The target is an Immunity protein 30 domain-containing protein from Pseudomonadota.

Target sequence: MAENFSFDRWRDCLHACADFASEEKCDEFLGLLKAAEENMSYEVVVELLRTFSDADDFGIQDRTRNVVEATDRHIFYPALIREIGGIIDRAPQKQWAVTIVGIEFEYGDFDSLMRNVLQSSGEERAGFISFLKSSEFMSEYPKVSKYLIGL

The binding site spans several helices and their connecting loops, and faces a 67-residue minibinder with two helices.

Starting binder sequence: RSREEIEEFLAHLLADLVETAEEEVESSKQRFAEQGREMTPESFERYMRLIARRFAVFFAQARRALA

The predicted pose of the binder on its target:
Amino acid sequence: MAENFSFDRWRDCLHACADFASEEKCDEFLGLLKAAEENMSYEVVVELLRTFSDADDFGIQDRTRNVVEATDRHIFYPALIREIGGIIDRAPQKQWAVTIVGIEFEYGDFDSLMRNVLQSSGEERAGFISFLKSSEFMSEYPKVSKYLIGL
Amino acid sequence: RSREEIEEFLAHLLADLVETAEEEVESSKQRFAEQGREMTPESFERYMRLIARRFAVFFAQARRALA
Repeated sequence: MAENFSFDRWRDCLHACADFASEEKCDEFLGLLKAAEENMSYEVVVELLRTFSDADDFGIQDRTRNVVEATDRHIFYPALIREIGGIIDRAPQKQWAVTIVGIEFEYGDFDSLMRNVLQSSGEERAGFISFLKSSEFMSEYPKVSKYLIGL
Repeated sequence: RSREEIEEFLAHLLADLVETAEEEVESSKQRFAEQGREMTPESFERYMRLIARRFAVFFAQARRALA
């Protein structure tokens, strides 16, 4: 049956516990992830991607990553391209951007991701390509260079 | 917070990490099979390091929580 899912309430609660600052916040975040799985949409994926940070999280952010990776690529890839810059800014130490994009390079549909990137315009396209060229990404995934020819 | 409450919390999180890792392994095998590809030794090693890192992060924090 349809739940009492409210996107606005879910979003506000999600971000209120995304610093993982207490055991109660960690438990609440996991519950909000389950609610997201049952009510998935482009905007839900966008808000989940906005929770990636350098916070000490007991490994919970890997659960978030699995949830967004399980989403339809027609939703996930546009959201990732939109949000990658914020992920880089919030997680410079844990480098969640490297992990998320690297998994798609190794195990995802990277041809499809690159088609979405090349069809993006302005800062999103330039920012994503710049990230792929970064020493942080290239040191872990040097074979990405073949996708960057002429870019 | 009692030690028992912290241990119960950590056991819950660990169970979630194990379930997540099992799902990821199955998904990766399935994705490679669908593409007609074999996972190279390099890709496999990288995959194993990602899983190991995830658990290392968990246990480092768990030790702090129990100190």

One end of the target site holds Asp56, Phe58 and Ile60. Asp62, Arg63 and Arg65 form a charged middle, and Ile103, Glu106, Tyr107 and Glu140 mark the other end. All structures here are predicted, and each outcome is computed from the modelled interface rather than measured. Each design is made from the running best, initially the starting binder, and compared with it.

## Design 1: R1H+R46K

With R1H+R46K, predicted affinity is about the same, and neither change is kept. At the binder's N-terminus, His1 trades a salt bridge with target Glu23 for a hydrogen bond to target Glu24. In helix 2, Lys46 preserves the salt bridge to target Glu106 but loses arginine's links to target Glu140, which appear dispensable here.

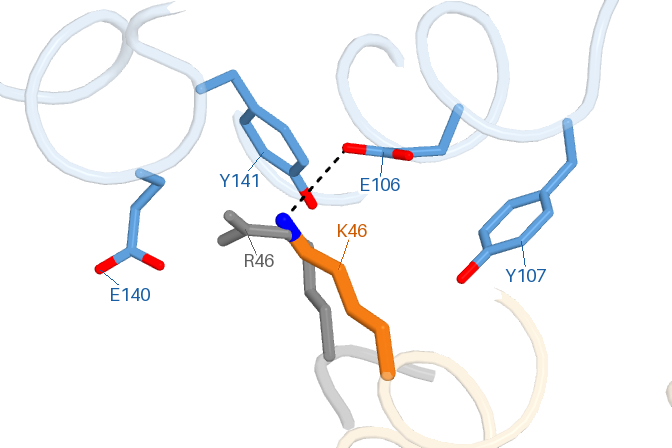
R46K, with the old side chain gray, the new one orange, and target Glu106, Tyr107, Glu140 and Tyr141 blue. Dashes in these pictures mark polar contacts in a single prediction; the text counts only contacts that most of the models share.

## Design 2: F58L

F58L causes a large decrease in predicted affinity and is dropped. Binder Phe58, in helix 2, rests against the target's own Phe58. The leucine variant cannot be placed reliably on the target, so its contacts are unknown, but a smaller aliphatic side chain probably cannot replace the packing between aromatic rings.

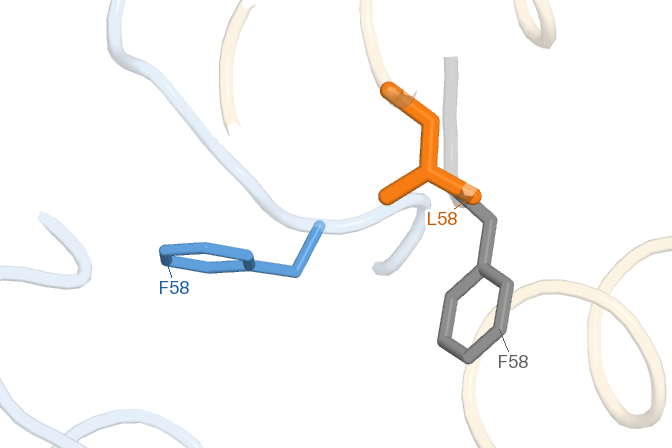
Binder change F58L beside target Phe58.

## Design 3: L13F

Predicted affinity decreases with L13F, so the starting binder remains the running best. Leu13 in helix 1 lies against target Phe58 and Ile60. The variant yields no dependable model of the complex; a broad, rigid ring may fit this spot poorly.

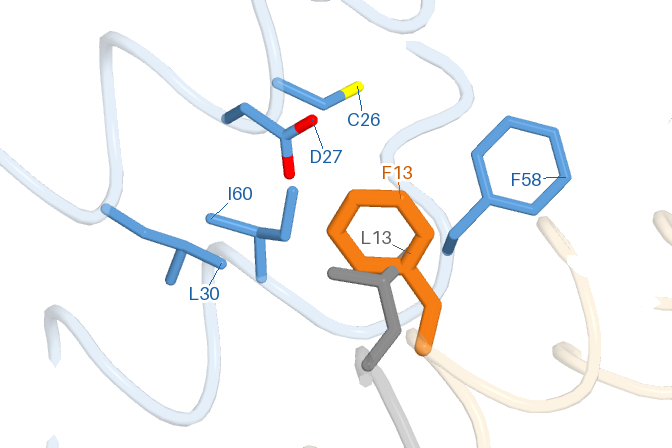
L13F with target Cys26, Asp27, Leu30, Phe58 and Ile60.

## Design 4: E23K

E23K leaves predicted affinity essentially unchanged and is not adopted. Binder Glu23 in helix 1 forms a salt bridge with target Arg63, whereas lysine finds no lasting partner. Binder Asp16 also pairs with that arginine, which may cushion the loss.

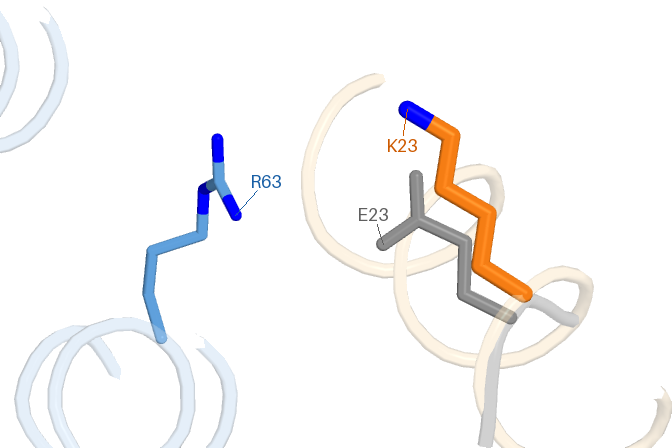
Binder change E23K beside target Arg63.

## Design 5: L50Y+A65L

For L50Y+A65L, predicted affinity holds level, and the pair is set aside. In helix 2, Tyr50 retains leucine's contact with target Ile103 and adds a hydrogen bond to target Tyr141. Binder Leu65 reaches target Phe58, where alanine had no steady contact. These additions bring no evident benefit.

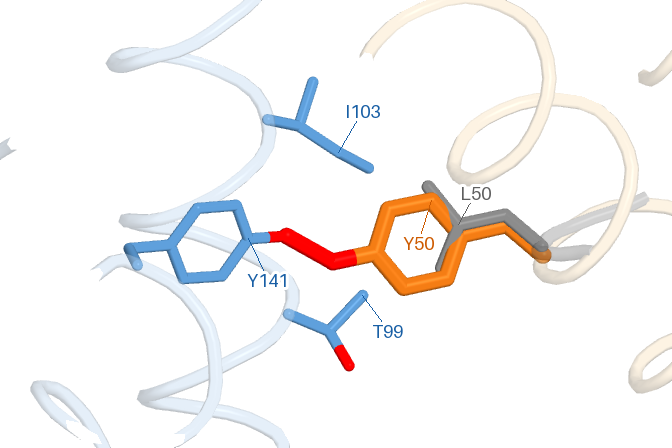
L50Y with target Thr99, Ile103 and Tyr141.

## Design 6: L13R

Predicted affinity increases greatly with L13R, and this design becomes the running best. Like leucine, Arg13 lies against target Phe58 and Ile60, but it also donates a hydrogen bond to that phenylalanine's backbone. Elsewhere, binder Thr20 and Gln61 gain hydrogen bonds to target Arg63 and Asp57, respectively. A long, flexible side chain may follow this surface better than branched leucine or rigid phenylalanine.

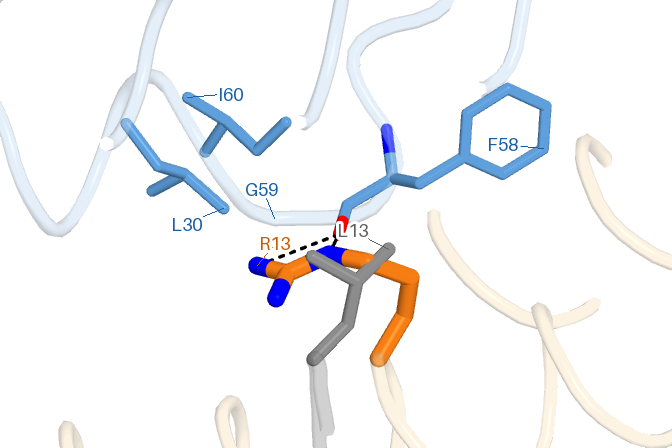
L13R with target Leu30, Phe58, Gly59 and Ile60.

## Design 7: F9E+E24W

F9E+E24W decreases predicted affinity and is rejected. In helix 1, Glu9 gives up phenylalanine's packing against target Cys26 and Phe58 and brings a like charge near target Glu23. Binder Trp24 replaces a salt bridge to target Arg65 with packing against Arg65 and Ile103 and a hydrogen bond to Glu69. Binder Arg13 shifts toward target Asp27, losing its bond to the target backbone. Lost nonpolar contact and charge repulsion are plausible causes, though neither change is isolated.

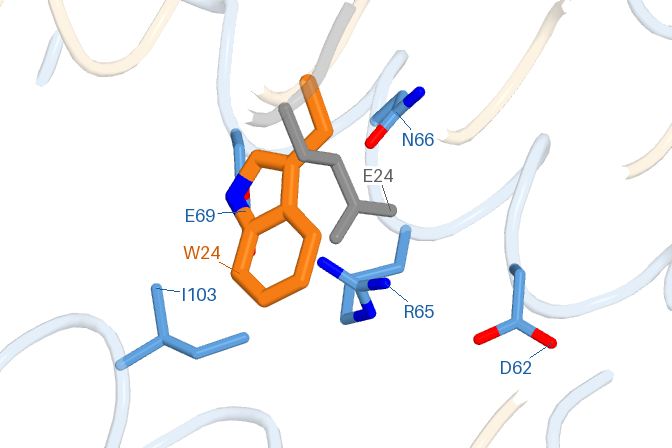
E24W with target Asp62, Arg65, Asn66, Glu69 and Ile103.

## Design 8: R13M+E24Q

R13M+E24Q makes little difference to predicted affinity, so the running best keeps Arg13 and Glu24. Met13 lacks arginine's hydrogen bond but touches target Leu30 as well as Phe58 and Ile60, consistent with length and flexibility mattering here. Binder Gln24 exchanges the salt bridge with target Arg65 for a hydrogen bond and removes a like charge near target Asp62. The changes could also offset each other.

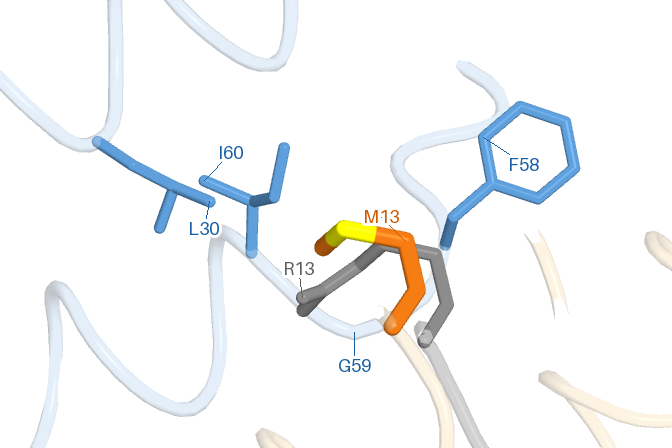
R13M with target Leu30, Phe58, Gly59 and Ile60.

## Design 9: E19Y+R46M

Predicted affinity stays similar with E19Y+R46M, and neither is carried forward. Glu19 in helix 1 only grazes target Arg63, and tyrosine makes no stable contact. Binder Met46 lies against target Glu106 and Tyr107 without arginine's salt bridges, suggesting that a positive charge is optional at this position.

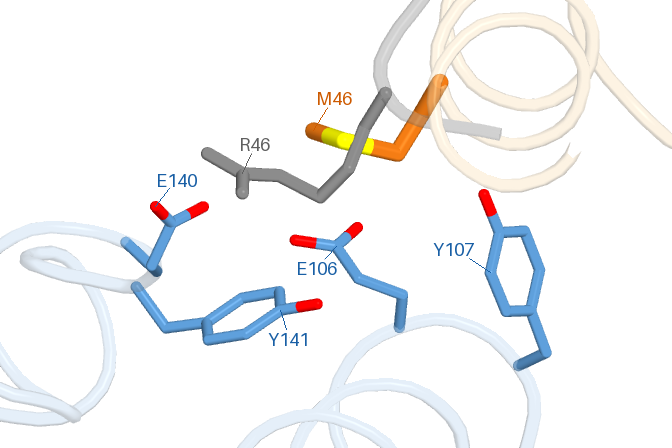
R46M with target Glu106, Tyr107, Glu140 and Tyr141.

## Design 10: F32L

F32L increases predicted affinity and joins L13R in the running best. At this helix 1 position, both side chains contact target Tyr107. New packing appears nearby, between binder Gln35 and target Asp109 and between binder Ser43 and target Tyr107. The smaller leucine may let its neighbours settle closer to the target.

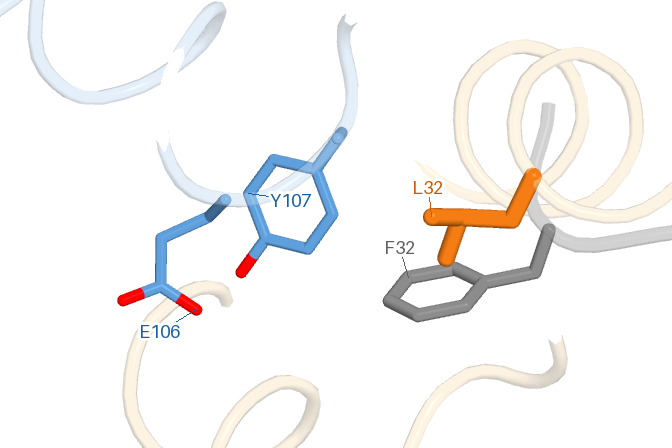
F32L with target Glu106 and Tyr107.

## Design 11: H12R

After H12R, predicted affinity is much as before, and the change is not kept. His12 in helix 1 has no consistent partner, while arginine forms a salt bridge with target Glu23. Binder Arg13 meanwhile loses its hydrogen bond to the backbone of target Phe58, possibly cancelling any gain.

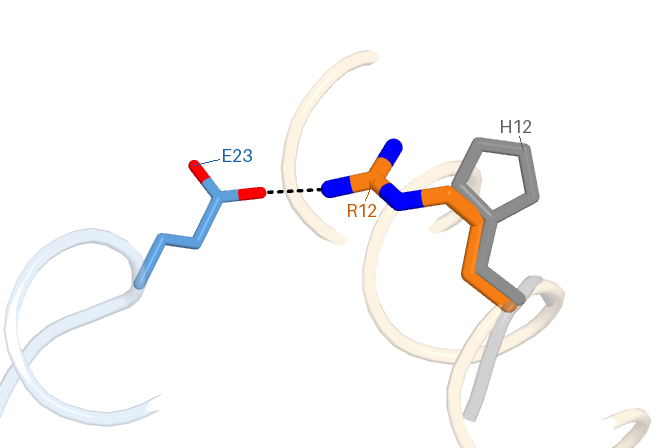
H12R beside target Glu23.

## Design 12: R31Y

R31Y has no clear effect on predicted affinity, so arginine stays. In the running best, Arg31 in helix 1 pairs with target Glu104. Tyrosine instead rests against target Arg73, Gly108 and Asp109, while binder Gln35 loses its contacts with the latter two. The exchange appears roughly even.

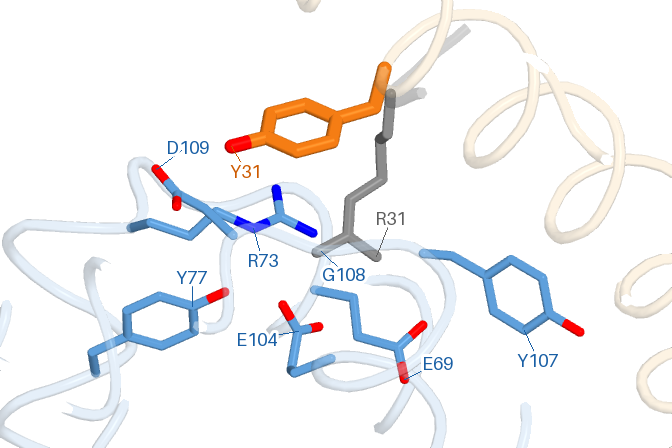
R31Y with target residues including Arg73, Glu104, Gly108 and Asp109.

## Design 13: L10V

Predicted affinity is steady with L10V, which is not retained. Leu10 in helix 1 touches target Phe58, and the shorter valine loses that contact. This part of the packing around the target's ring seems to contribute little.

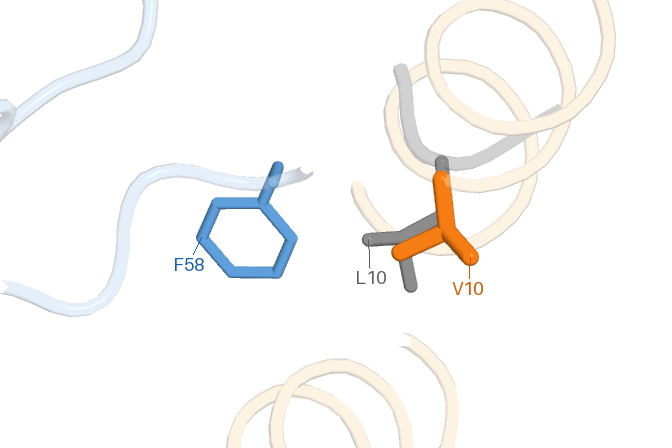
L10V beside target Phe58.

## Design 14: S28W

S28W gives comparable predicted affinity, leaving the running best in place. Ser28 in helix 1 contacts target Tyr107; tryptophan also reaches target Ile103 and hydrogen-bonds to Glu69. Binder Tyr47, however, loses its backbone hydrogen bond with target Tyr107. The bulky ring seems to be accommodated at some cost to its neighbours.

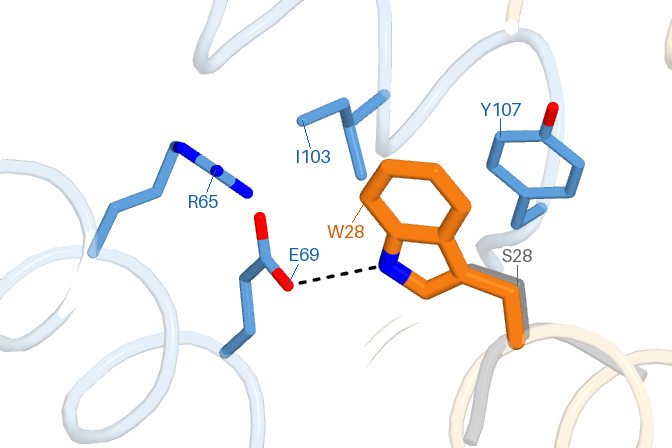
S28W with target Arg65, Glu69, Ile103 and Tyr107.

## Design 15: F9L+R46Y

With F9L+R46Y, predicted affinity decreases, and both changes are discarded. Binder Leu9 still touches target Glu23 but no longer Cys26 or Phe58. Binder Tyr46 loses the salt bridge to target Glu106, while gaining contact with Tyr107 and a hydrogen bond to Tyr141. Since designs with lysine or methionine at position 46 hold level, losing binder Phe9 is the likelier cause, although it is never changed alone.

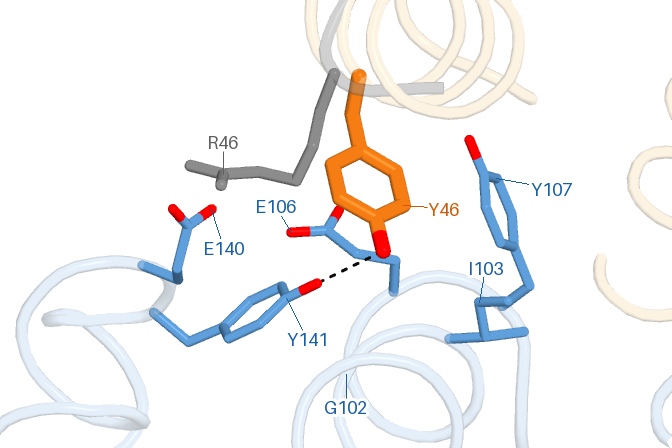
R46Y with target residues including Glu106, Tyr107, Glu140 and Tyr141.

## Design 16: S43L+Y47L

S43L+Y47L increases predicted affinity, and both changes enter the running best. These helix 2 leucines preserve the packing and backbone hydrogen bonds that serine and tyrosine make with target Tyr107, and Leu43 also reaches target Glu106. In helix 1, Leu17 and Thr20 gain contact with target Asp62. Medium-sized nonpolar side chains may seat the binder better, but neither change can be credited alone.

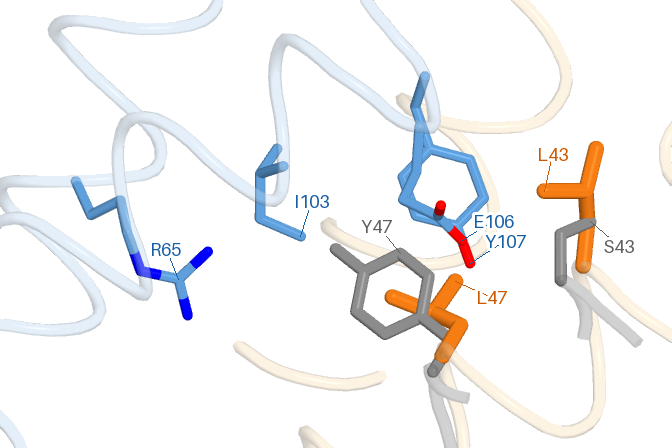
S43L+Y47L with target Arg65, Ile103, Glu106 and Tyr107.

## The resulting binder

Design 16 is the overall best. It carries L13R+F32L+S43L+Y47L, with a large increase in predicted affinity over the start and a confidently modelled interface.

Final binder sequence: RSREEIEEFLAHRLADLVETAEEEVESSKQRLAEQGREMTPELFERLMRLIARRFAVFFAQARRALA

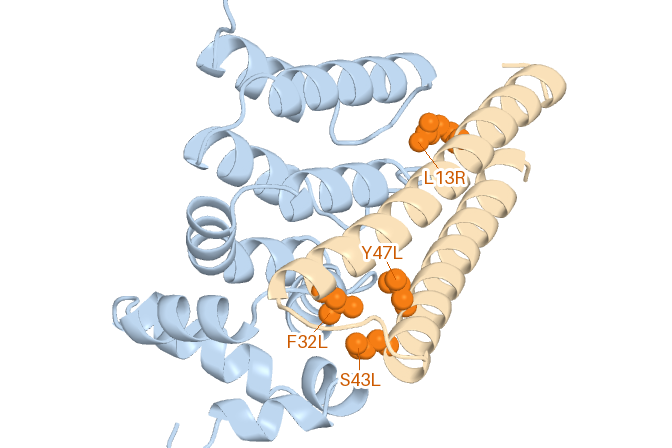
The whole final complex, with the target pale blue, the binder pale orange and the side chains of L13R+F32L+S43L+Y47L as orange spheres.

## What the target wants from a binder

Around target Phe58, the predictions favor phenylalanine at binder position 58 and probably at 9, together with a long, flexible side chain at 13. Arginine is the best-supported choice there, though methionine performs similarly alongside E24Q. Around target Tyr107, they favor leucine at binder position 32 and the leucine pair at 43 and 47.

Polar contacts complete the modelled interface. Binder Asp16, Arg54 and Arg64 pair with target Arg63, Asp62 and Asp56, respectively, although these binder positions are never varied. Binder positions 23, 31 and 46 can give up their salt bridges with little predicted effect, and extra contacts from 12, 28, 50 and 65 bring no clear gain. The predictions argue against shrinking binder Phe58 to leucine, placing phenylalanine at 13 and, less certainly, replacing binder Phe9.